Mutational analysis of an antibody Fv against a Nostocales DUF2283 protein

The site on this DUF2283 domain-containing protein from Nostocales posed a problem of mixed chemistry. Its strands and loops placed carboxylates, which are costly to bury without a partner, beside aromatic rings, prolines and a few basic side chains. A binder had to accommodate charged and nonpolar groups within one footprint.

Target sequence: MQGKLRFEYDSSDDILYINKRPPYPEQEPAEIDYGVLARLNPTTGEIENLEILFFSKRLSQHPLVELPLIADFHFSATA

Starting Fv: VH: QVQLQQSGAELVRPGTSVKMSCKAAGYTLTRFYLGWIKQRPGHGLEWIGDINIRWGGINYNEKFKVKATLTADTSSVTAYMQLSSLTSEDSAIYYCTRFRYFKSQYWGQGTLVTVSA VL: DIVMTQSPSSLAMSVGQKVTLSCKSSQSLEFPELGESLLAWYQQKPGQSPKMLVYFAENRYSGVPDRFIGSGSGTDFTLTISSVQAEDLADYFCQQRHYRRITFGAGTKLELK

This is the structural model for those sequences.
Amino acid sequence: MQGKLRFEYDSSDDILYINKRPPYPEQEPAEIDYGVLARLNPTTGEIENLEILFFSKRLSQHPLVELPLIADFHFSATA
Amino acid sequence: QVQLQQSGAELVRPGTSVKMSCKAAGYTLTRFYLGWIKQRPGHGLEWIGDINIRWGGINYNEKFKVKATLTADTSSVTAYMQLSSLTSEDSAIYYCTRFRYFKSQYWGQGTLVTVSA
Amino acid sequence: DIVMTQSPSSLAMSVGQKVTLSCKSSQSLEFPELGESLLAWYQQKPGQSPKMLVYFAENRYSGVPDRFIGSGSGTDFTLTISSVQAEDLADYFCQQRHYRRITFGAGTKLELK
């Protein structure tokens, strides 16, 4: 039942989670920018998860968050 | 009110394993990290690693990657740490903590592990 | 790993005196996007778990008395207790946090004369 990109915010730790699928222990973690963690599929190297630390703190300084990524978006509606 | 409740003290023999727990009491939220800190007299505080309770993502201090195994049970909001091949250098107080920087900061009461022949 | 060096290792003071504790990192702790340093200070009283006093080098954690003053940036940081109280007898640790890499200083023990 994977078909939606999930954004979840943890206000206690100020982390924005962006998940294509639930993270799992076999993924390779990589810090791709200060306070930005990606979790990579161990076979394909594809990014499956992102964690953005200090999310609201970043926005209080500037209403723009840029990530060093290129992505293709697809609608989740499939038959 | 957030509370981290750790399992009781352990007296164990060298060469064995021990598994301790840390329960986040009083919540339904599970999308946070619980971390583990080792404290020995004269050696200060050492970060062992942390685990995301909801999703199981783990970060280890490389120094402890072989010694410690982190797991979690989302339904009980509990993190576990197993220490293997115990030696006297593993005798310490082990804290679980939710010490992400500036919105909440919680520490468990600590679990004393004594490794004795 | 980023090495955190604290000085002095111990210090004896009288109630009401000003105390300055030092913490130095082997690398800059600046968070480039915000210009803040990823440095925290903790207090640990005997038989208790640590408590956060300061985050981002200079921000006092909720409920921490005004006498605790964090300062510094880059690699050099201080925690000042402007007028020491009896309840301030404790070990004090600095901590750096590059994401997923956390190290602590060895601590400073504050004793009352």
């Amino acid at each position: 039942m994977q078909g939606k990109l999930r954004f979840e915010y943890d206000s206690s730790d100020d982390i924005l989670y962006i998940n294509k699928r639930p993270p799992y222990p076999e993924q390779e973690p990589a810090e791709i920018d200060y306070g930005v963690l990606a979790r990579l599929n161990p076979t394909t190297g594809e990014i499956e998860n992102l964690e953005i630390l200090f999310f609201s703190k970043r926005l209080s300084q500037h209403p723009l968050v840029e990530l060093p990524l290129i992505a293709d978006f697809h609608f989740s509606a499939t038959a | 009110q957030v509370q981290l409740q750790q399992s009781g003290a352990e007296l164990v023999r060298p060469g064995t394993s021990v598994k301790m727990s840390c329960k986040a009491a009083g919540y339904t939220l599970t999308r946070f990290y619980l971390g583990w800190i080792k404290q020995r007299p004269g050696h200060g505080l050492e970060w062992i690693g942390d685990i995301n309770i909801r999703w199981g993502g783990i970060n280890y201090n490389e120094k402890f990657k072989v010694k410690a195994t982190l797991t979690a049970d989302t339904s009980s909001v509990t993190a576990y740490m197993q220490l293997s091949s115990l030696t006297s250098e593993d005798s310490a107080i082990y804290y679980c903590t939710r010490f992400r920087y500036f919105k909440s900061q919680y520490w468990g009461q600590g679990t004393l592990v004594t490794v004795s022949a | 790993d980023i090495v955190m060096t604290q000085s002095p290792s111990s210090l004896a003071m009288s109630v009401g005196q000003k105390v300055t504790l030092s913490c130095k990192s082997s690398q800059s702790l600046e968070f480039p996007e915000l210009g803040e340093s990823l440095l925290a200070w903790y207090q640990q009283k005997p038989g208790q778990s640590p408590k956060m006093l300061v985050y981002f080098a200079e921000n006092r954690y909720s409920g921490v008395p005004d006498r605790f003053i964090g300062s510094g940036s880059g690699t050099d940081f201080t925690l000042t207790i402007s007028s020491v109280q009896a309840e301030d007898l404790a070990d004090y640790f600095c901590q750096q946090r590059h994401y997923r890499r956390i190290t602590f200083g060895a601590g400073t023990k504050l004793e009352l004369k």

All structures were modelled, and every effect on binding was a computational judgment of the predicted interface, not a measurement. The prefixes H: and L: mark the binder's heavy and light chains, and unprefixed residues belong to the target. Numbering runs sequentially along each chain and follows no antibody scheme. The starting Fv, which could not be placed reliably on the target, served as the initial running best.

(1) H:R31N in CDR-H1, combined with H:W55Y in CDR-H2, was predicted to be neutral. The pair removed a positive charge and reduced an aromatic ring, but the binding mode stayed uncertain, so no contacts could be assigned. Neither mutation was kept.

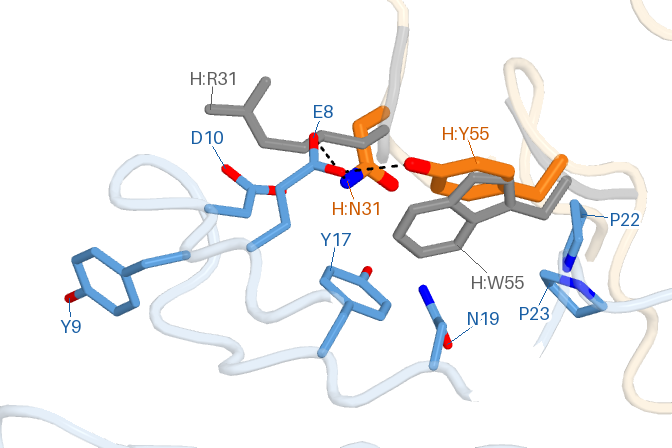
H:R31N and H:W55Y with target E8, D10, Y17 and P23; in the close-ups, old side chains are gray, new ones orange and target residues blue. Each close-up shows one of several predicted models, with close polar atoms joined by dashes; the text goes by what most predictions agree on, which may be fewer bonds.

(2) H:R31K performed about as well in silico as the running best. Exchanging guanidinium for an amine preserved the charge and left the placement of the Fv unresolved. The starting design was retained.

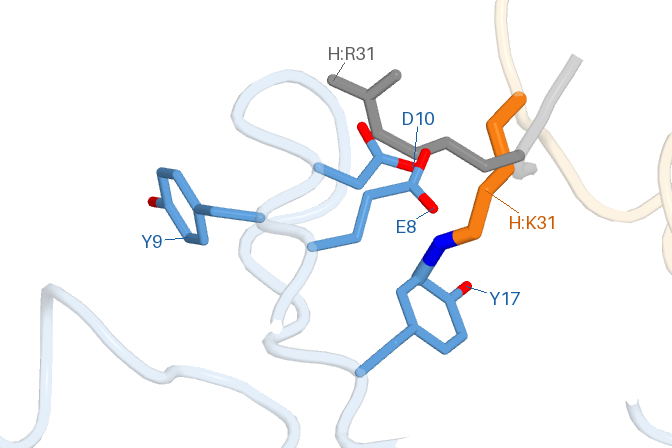
H:R31K with target E8, Y9, D10 and Y17.

(3) H:W55V was neither favored nor disfavored by the calculation and was set aside. With no dependable model before or after, this said little about whether the position needed a large ring.

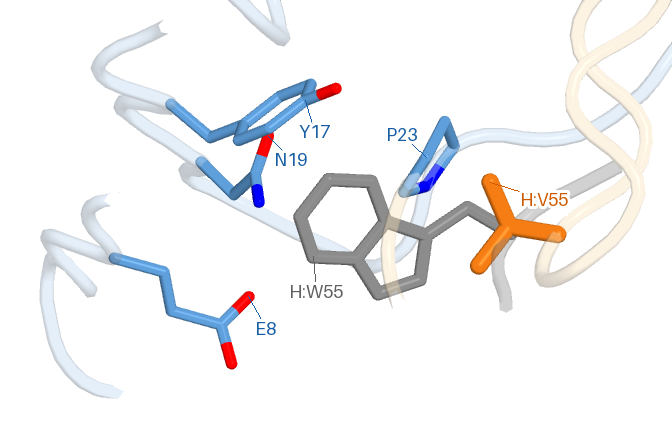
H:W55V with target E8, Y17, N19 and P23.

(4) For H:S104R in CDR-H3, the predicted effect was again neutral. An added positive charge might have suited an acidic target, but it produced no defined docking geometry and was not adopted.

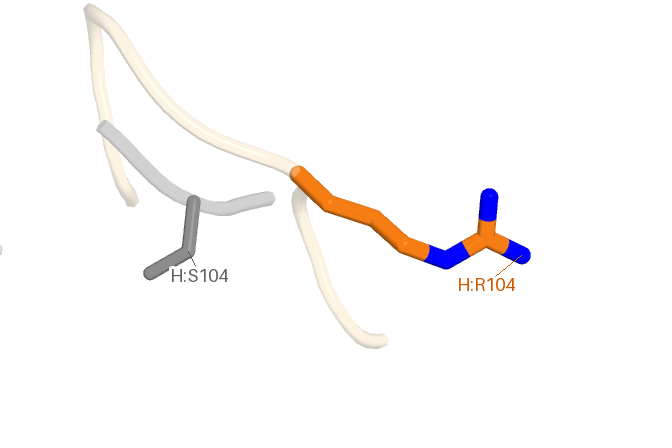
H:S104R, with the old binder laid onto the new pose and no target residue near enough to draw.

(5) L:E33R in CDR-L1 was not expected to change binding appreciably. Even a charge reversal left the orientation of the Fv in doubt, and the running best stood.

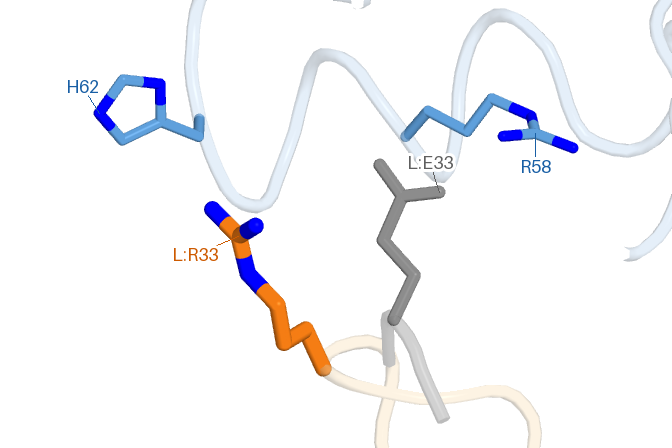
L:E33R with target R58 and H62.

(6) H:F102W in CDR-H3 left the predicted stability of the complex about the same. The larger ring had no interpretable contacts, since the binding mode was still unsettled, and it was dropped.

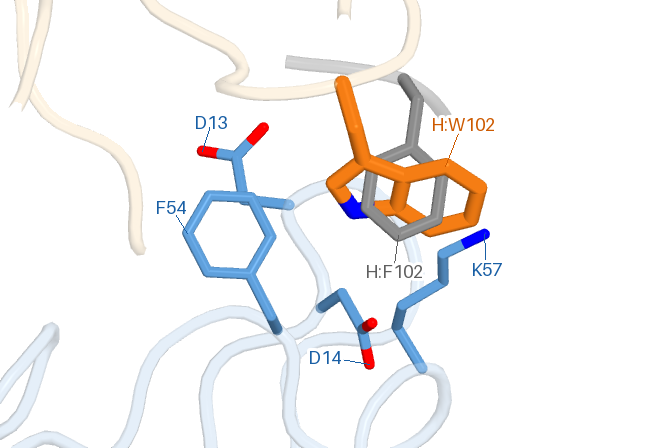
H:F102W with target D13, D14, F54 and K57.

(7) H:G57A in CDR-H2 was predicted to stabilize the complex greatly. The Fv now took up a credible position, with the alanine against R39 on a target strand. One small contact seemed insufficient to explain so large a change. Alanine also restricts the backbone more than glycine does, so it may have steadied the loop. This variant became the running best.

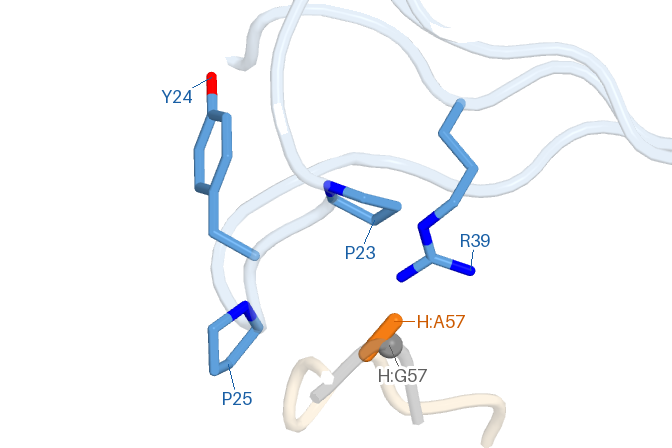
H:G57A with target P23, Y24, P25 and R39.

(8) L:Y99F in CDR-L3 outperformed the running best in silico. The tyrosine had rested against E31, D33 and Y34, and the phenylalanine kept all three contacts while also reaching G35. Elsewhere, H:Y101 lost contact with D13. The hydroxyl had shown no hydrogen bond to the target, so removing it plausibly let the ring settle without burying an unpaired polar group. The mutation was carried forward alongside H:G57A.

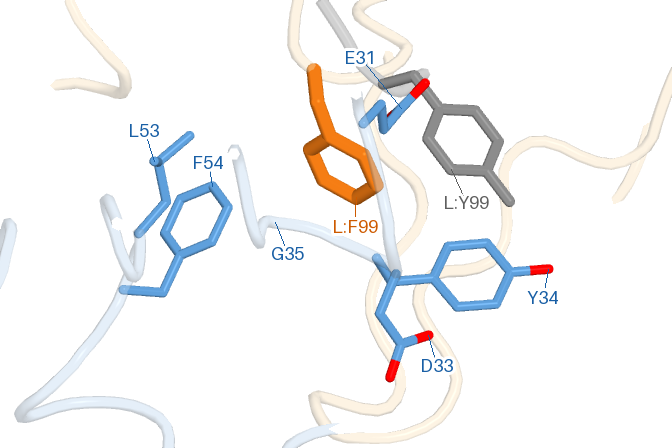
L:Y99F with target E31, D33, Y34, G35, L53 and F54.

(9) L:L34H in CDR-L1 was predicted to be strongly deleterious. Leucine had lain against F54 and the helical residues K57 and R58. Histidine stayed beside K57 and formed hydrogen bonds to its backbone and to Q61, but gave up F54 and R58. Other contacts shifted too: H:R100 stopped pressing against D13 while H:Y101 regained it, and L:F99 traded E31 for L53. The new hydrogen bonds apparently could not replace nonpolar contact with the F54 ring and the aliphatic stem of R58. Leucine was retained.

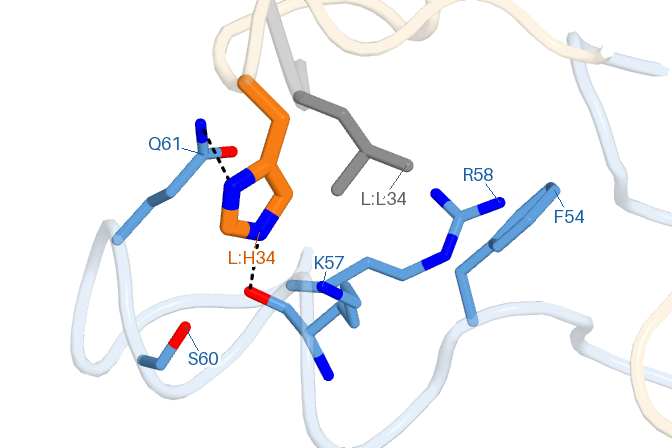
L:L34H with target F54, K57, R58 and Q61.

(10) H:W55Y, now tested alone, was disfavored by the calculation. Tryptophan had covered Y17 and P23. Tyrosine kept P23 and hydrogen-bonded to E8, and H:A57 also met P23, but the contact with Y17 disappeared. The broader indole probably bridged the two target rings better, so it stayed. The earlier neutral results at this position had come without a defined interface in which such a loss could register.

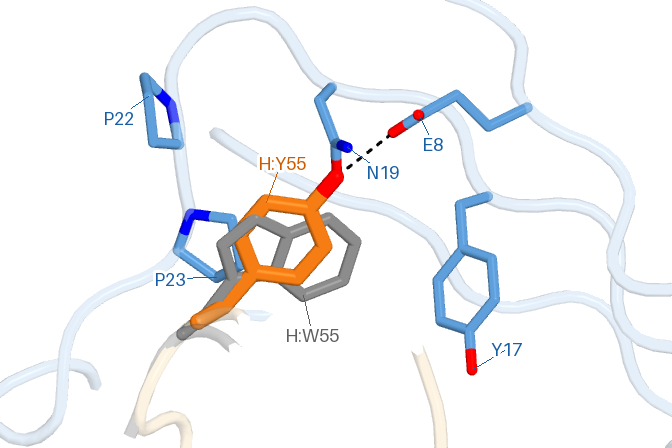
H:W55Y with target E8, Y17, N19, P22 and P23.

(11) With L:F56L in CDR-L2, the Fv was expected to be a weaker binder. Phenylalanine had touched F54 and K57, whereas leucine made no persistent contact with the target, and H:R100 again lost its close fit against D13. Hydrophobicity alone seemed insufficient here, and the reach and flat face of the ring likely mattered. The variant was discarded.

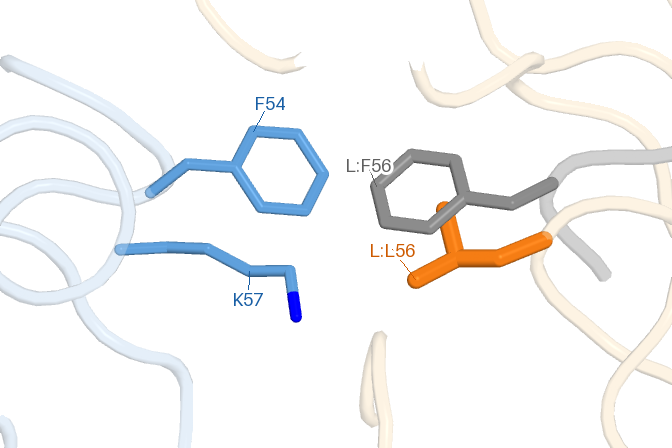
L:F56L with target F54 and K57.

(12) The combination of H:F102K and L:E33D underperformed in silico. H:F102 had contacted F54, but the lysine found no lasting partner. Shortening L:E33 removed its unfavorable proximity to the similarly charged D33 and left the aspartate only grazing Q61. H:R100 also ceased to lie against D13. Losing the ring at F54 may have outweighed any electrostatic relief, although the two effects could not be separated. Neither mutation was carried forward.

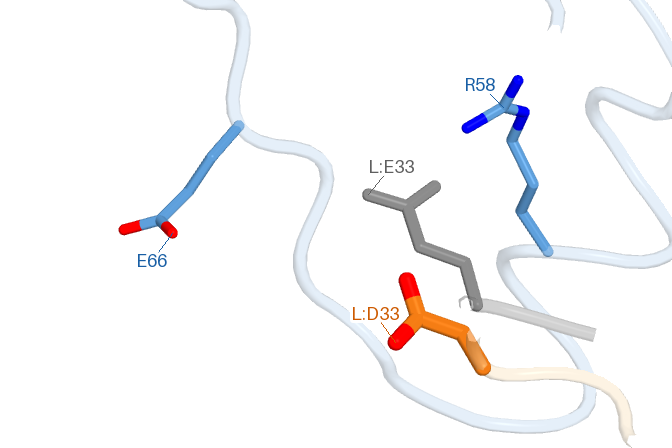
L:E33D with target R58 and E66.

(13) H:R100K in CDR-H3, together with L:F31H in CDR-L1, was predicted to destabilize the complex. Lysine remained against D13 but lacked the salt bridge that arginine had made. Histidine kept Y34 but lost F54, and L:F99 moved from D33 and Y34 toward L37 and L53. Either the missing ion pair or the missing aromatic contact could have been responsible. The running best was unchanged.

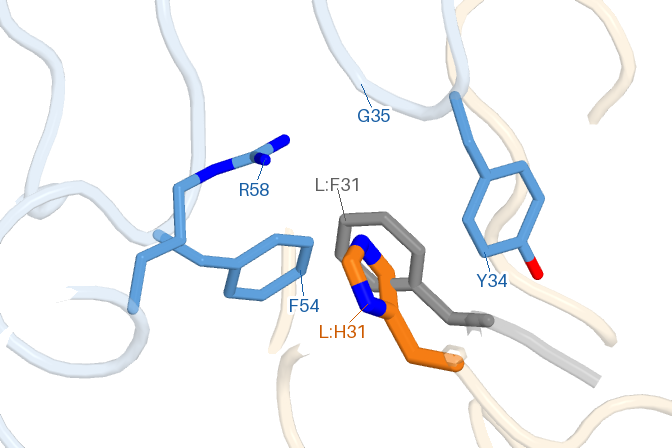
L:F31H with target Y34, G35, F54 and R58.

(14) L:R100P in CDR-L3 was heavily disfavored by the calculation and was not kept. Arginine had only brushed P29 and E31, and proline made no stable contact, so the direct loss appeared too small to account for the result. The neighboring L:F99, however, left D33 and Y34 for L37, while H:Y33 gained a hydrogen bond to R39. Proline lacks an amide hydrogen and constrains the backbone, and it may have distorted the loop that presented L:F99.

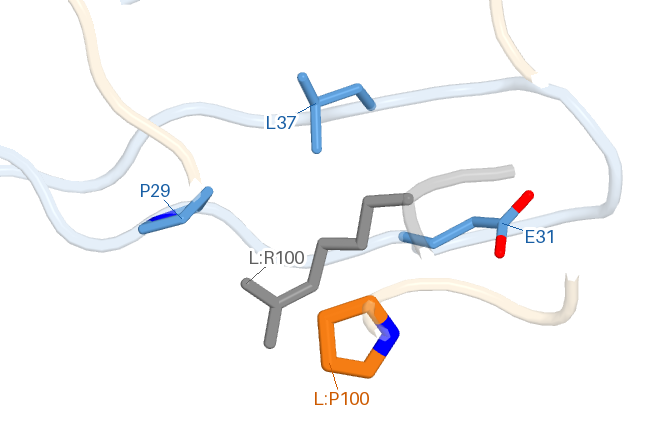
L:R100P with target P29, E31 and L37.

(15) H:R31K, paired with H:G56S in CDR-H2, was predicted to be beneficial. Lysine preserved the salt bridge to E8, and serine lightly touched Y24 as well as P25, which glycine had already skimmed. Elsewhere, L:R100 settled against A30 and E31, while H:Y33 no longer pressed on E51. These modest changes did not clearly explain the gain. H:R31K had been tested alone only before a binding mode emerged, so neither mutation could be credited individually. Both were kept.

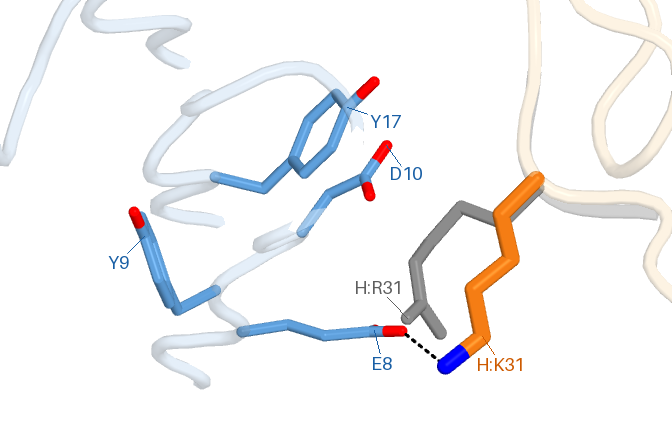
H:R31K with target E8, Y9, D10 and Y17.

This last variant was the best overall and carried H:R31K, H:G56S, H:G57A and L:Y99F. It far outperformed the starting Fv in silico, although its interface was predicted with only moderate confidence.

Final Fv: VH: QVQLQQSGAELVRPGTSVKMSCKAAGYTLTKFYLGWIKQRPGHGLEWIGDINIRWSAINYNEKFKVKATLTADTSSVTAYMQLSSLTSEDSAIYYCTRFRYFKSQYWGQGTLVTVSA VL: DIVMTQSPSSLAMSVGQKVTLSCKSSQSLEFPELGESLLAWYQQKPGQSPKMLVYFAENRYSGVPDRFIGSGSGTDFTLTISSVQAEDLADYFCQQRHFRRITFGAGTKLELK

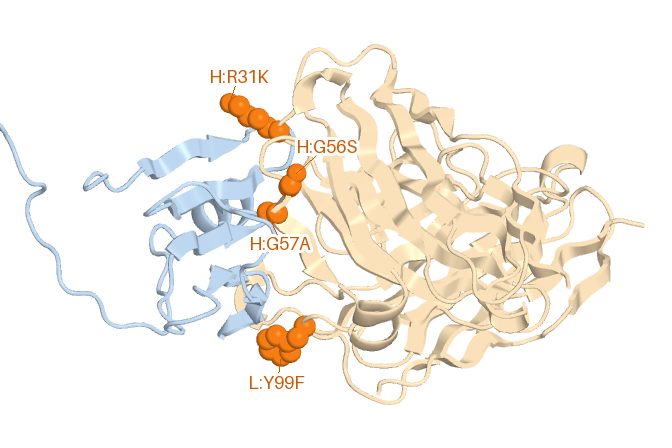
The final complex, with the target in pale blue, the binder in pale orange and side chains that differ from the start as orange spheres.

Taken together, the predictions favored nonpolar cover for the patch around Y34, F54, K57 and R58. Single mutations supported leucine at L:34 and phenylalanine at L:56 and L:99, while the evidence for the rings at L:31 and H:102 came only from paired changes. H:Y101 also lay against F54 and hydrogen-bonded to E31 and the G35 backbone. In CDR-H2, the calculation preferred tryptophan at H:55 across Y17 and P23 and, most markedly, alanine over glycine at H:57 beside R39.

The final model met the target's acids with basic side chains: H:K31 and H:R54 at E8, H:R98 and H:R100 at D13, H:K65 at E28 and L:R97 at E31. L:E36 paired with K57 in turn. Most of these pairings were not tested individually, and the possible repulsion between L:E33 and D33 remained. The predictions argued against trading nonpolar contact for hydrogen bonds at L:34 or H:55, withdrawing side chains from F54, and placing proline at L:100, whose backbone hydrogen-bonded to E31 in the final model.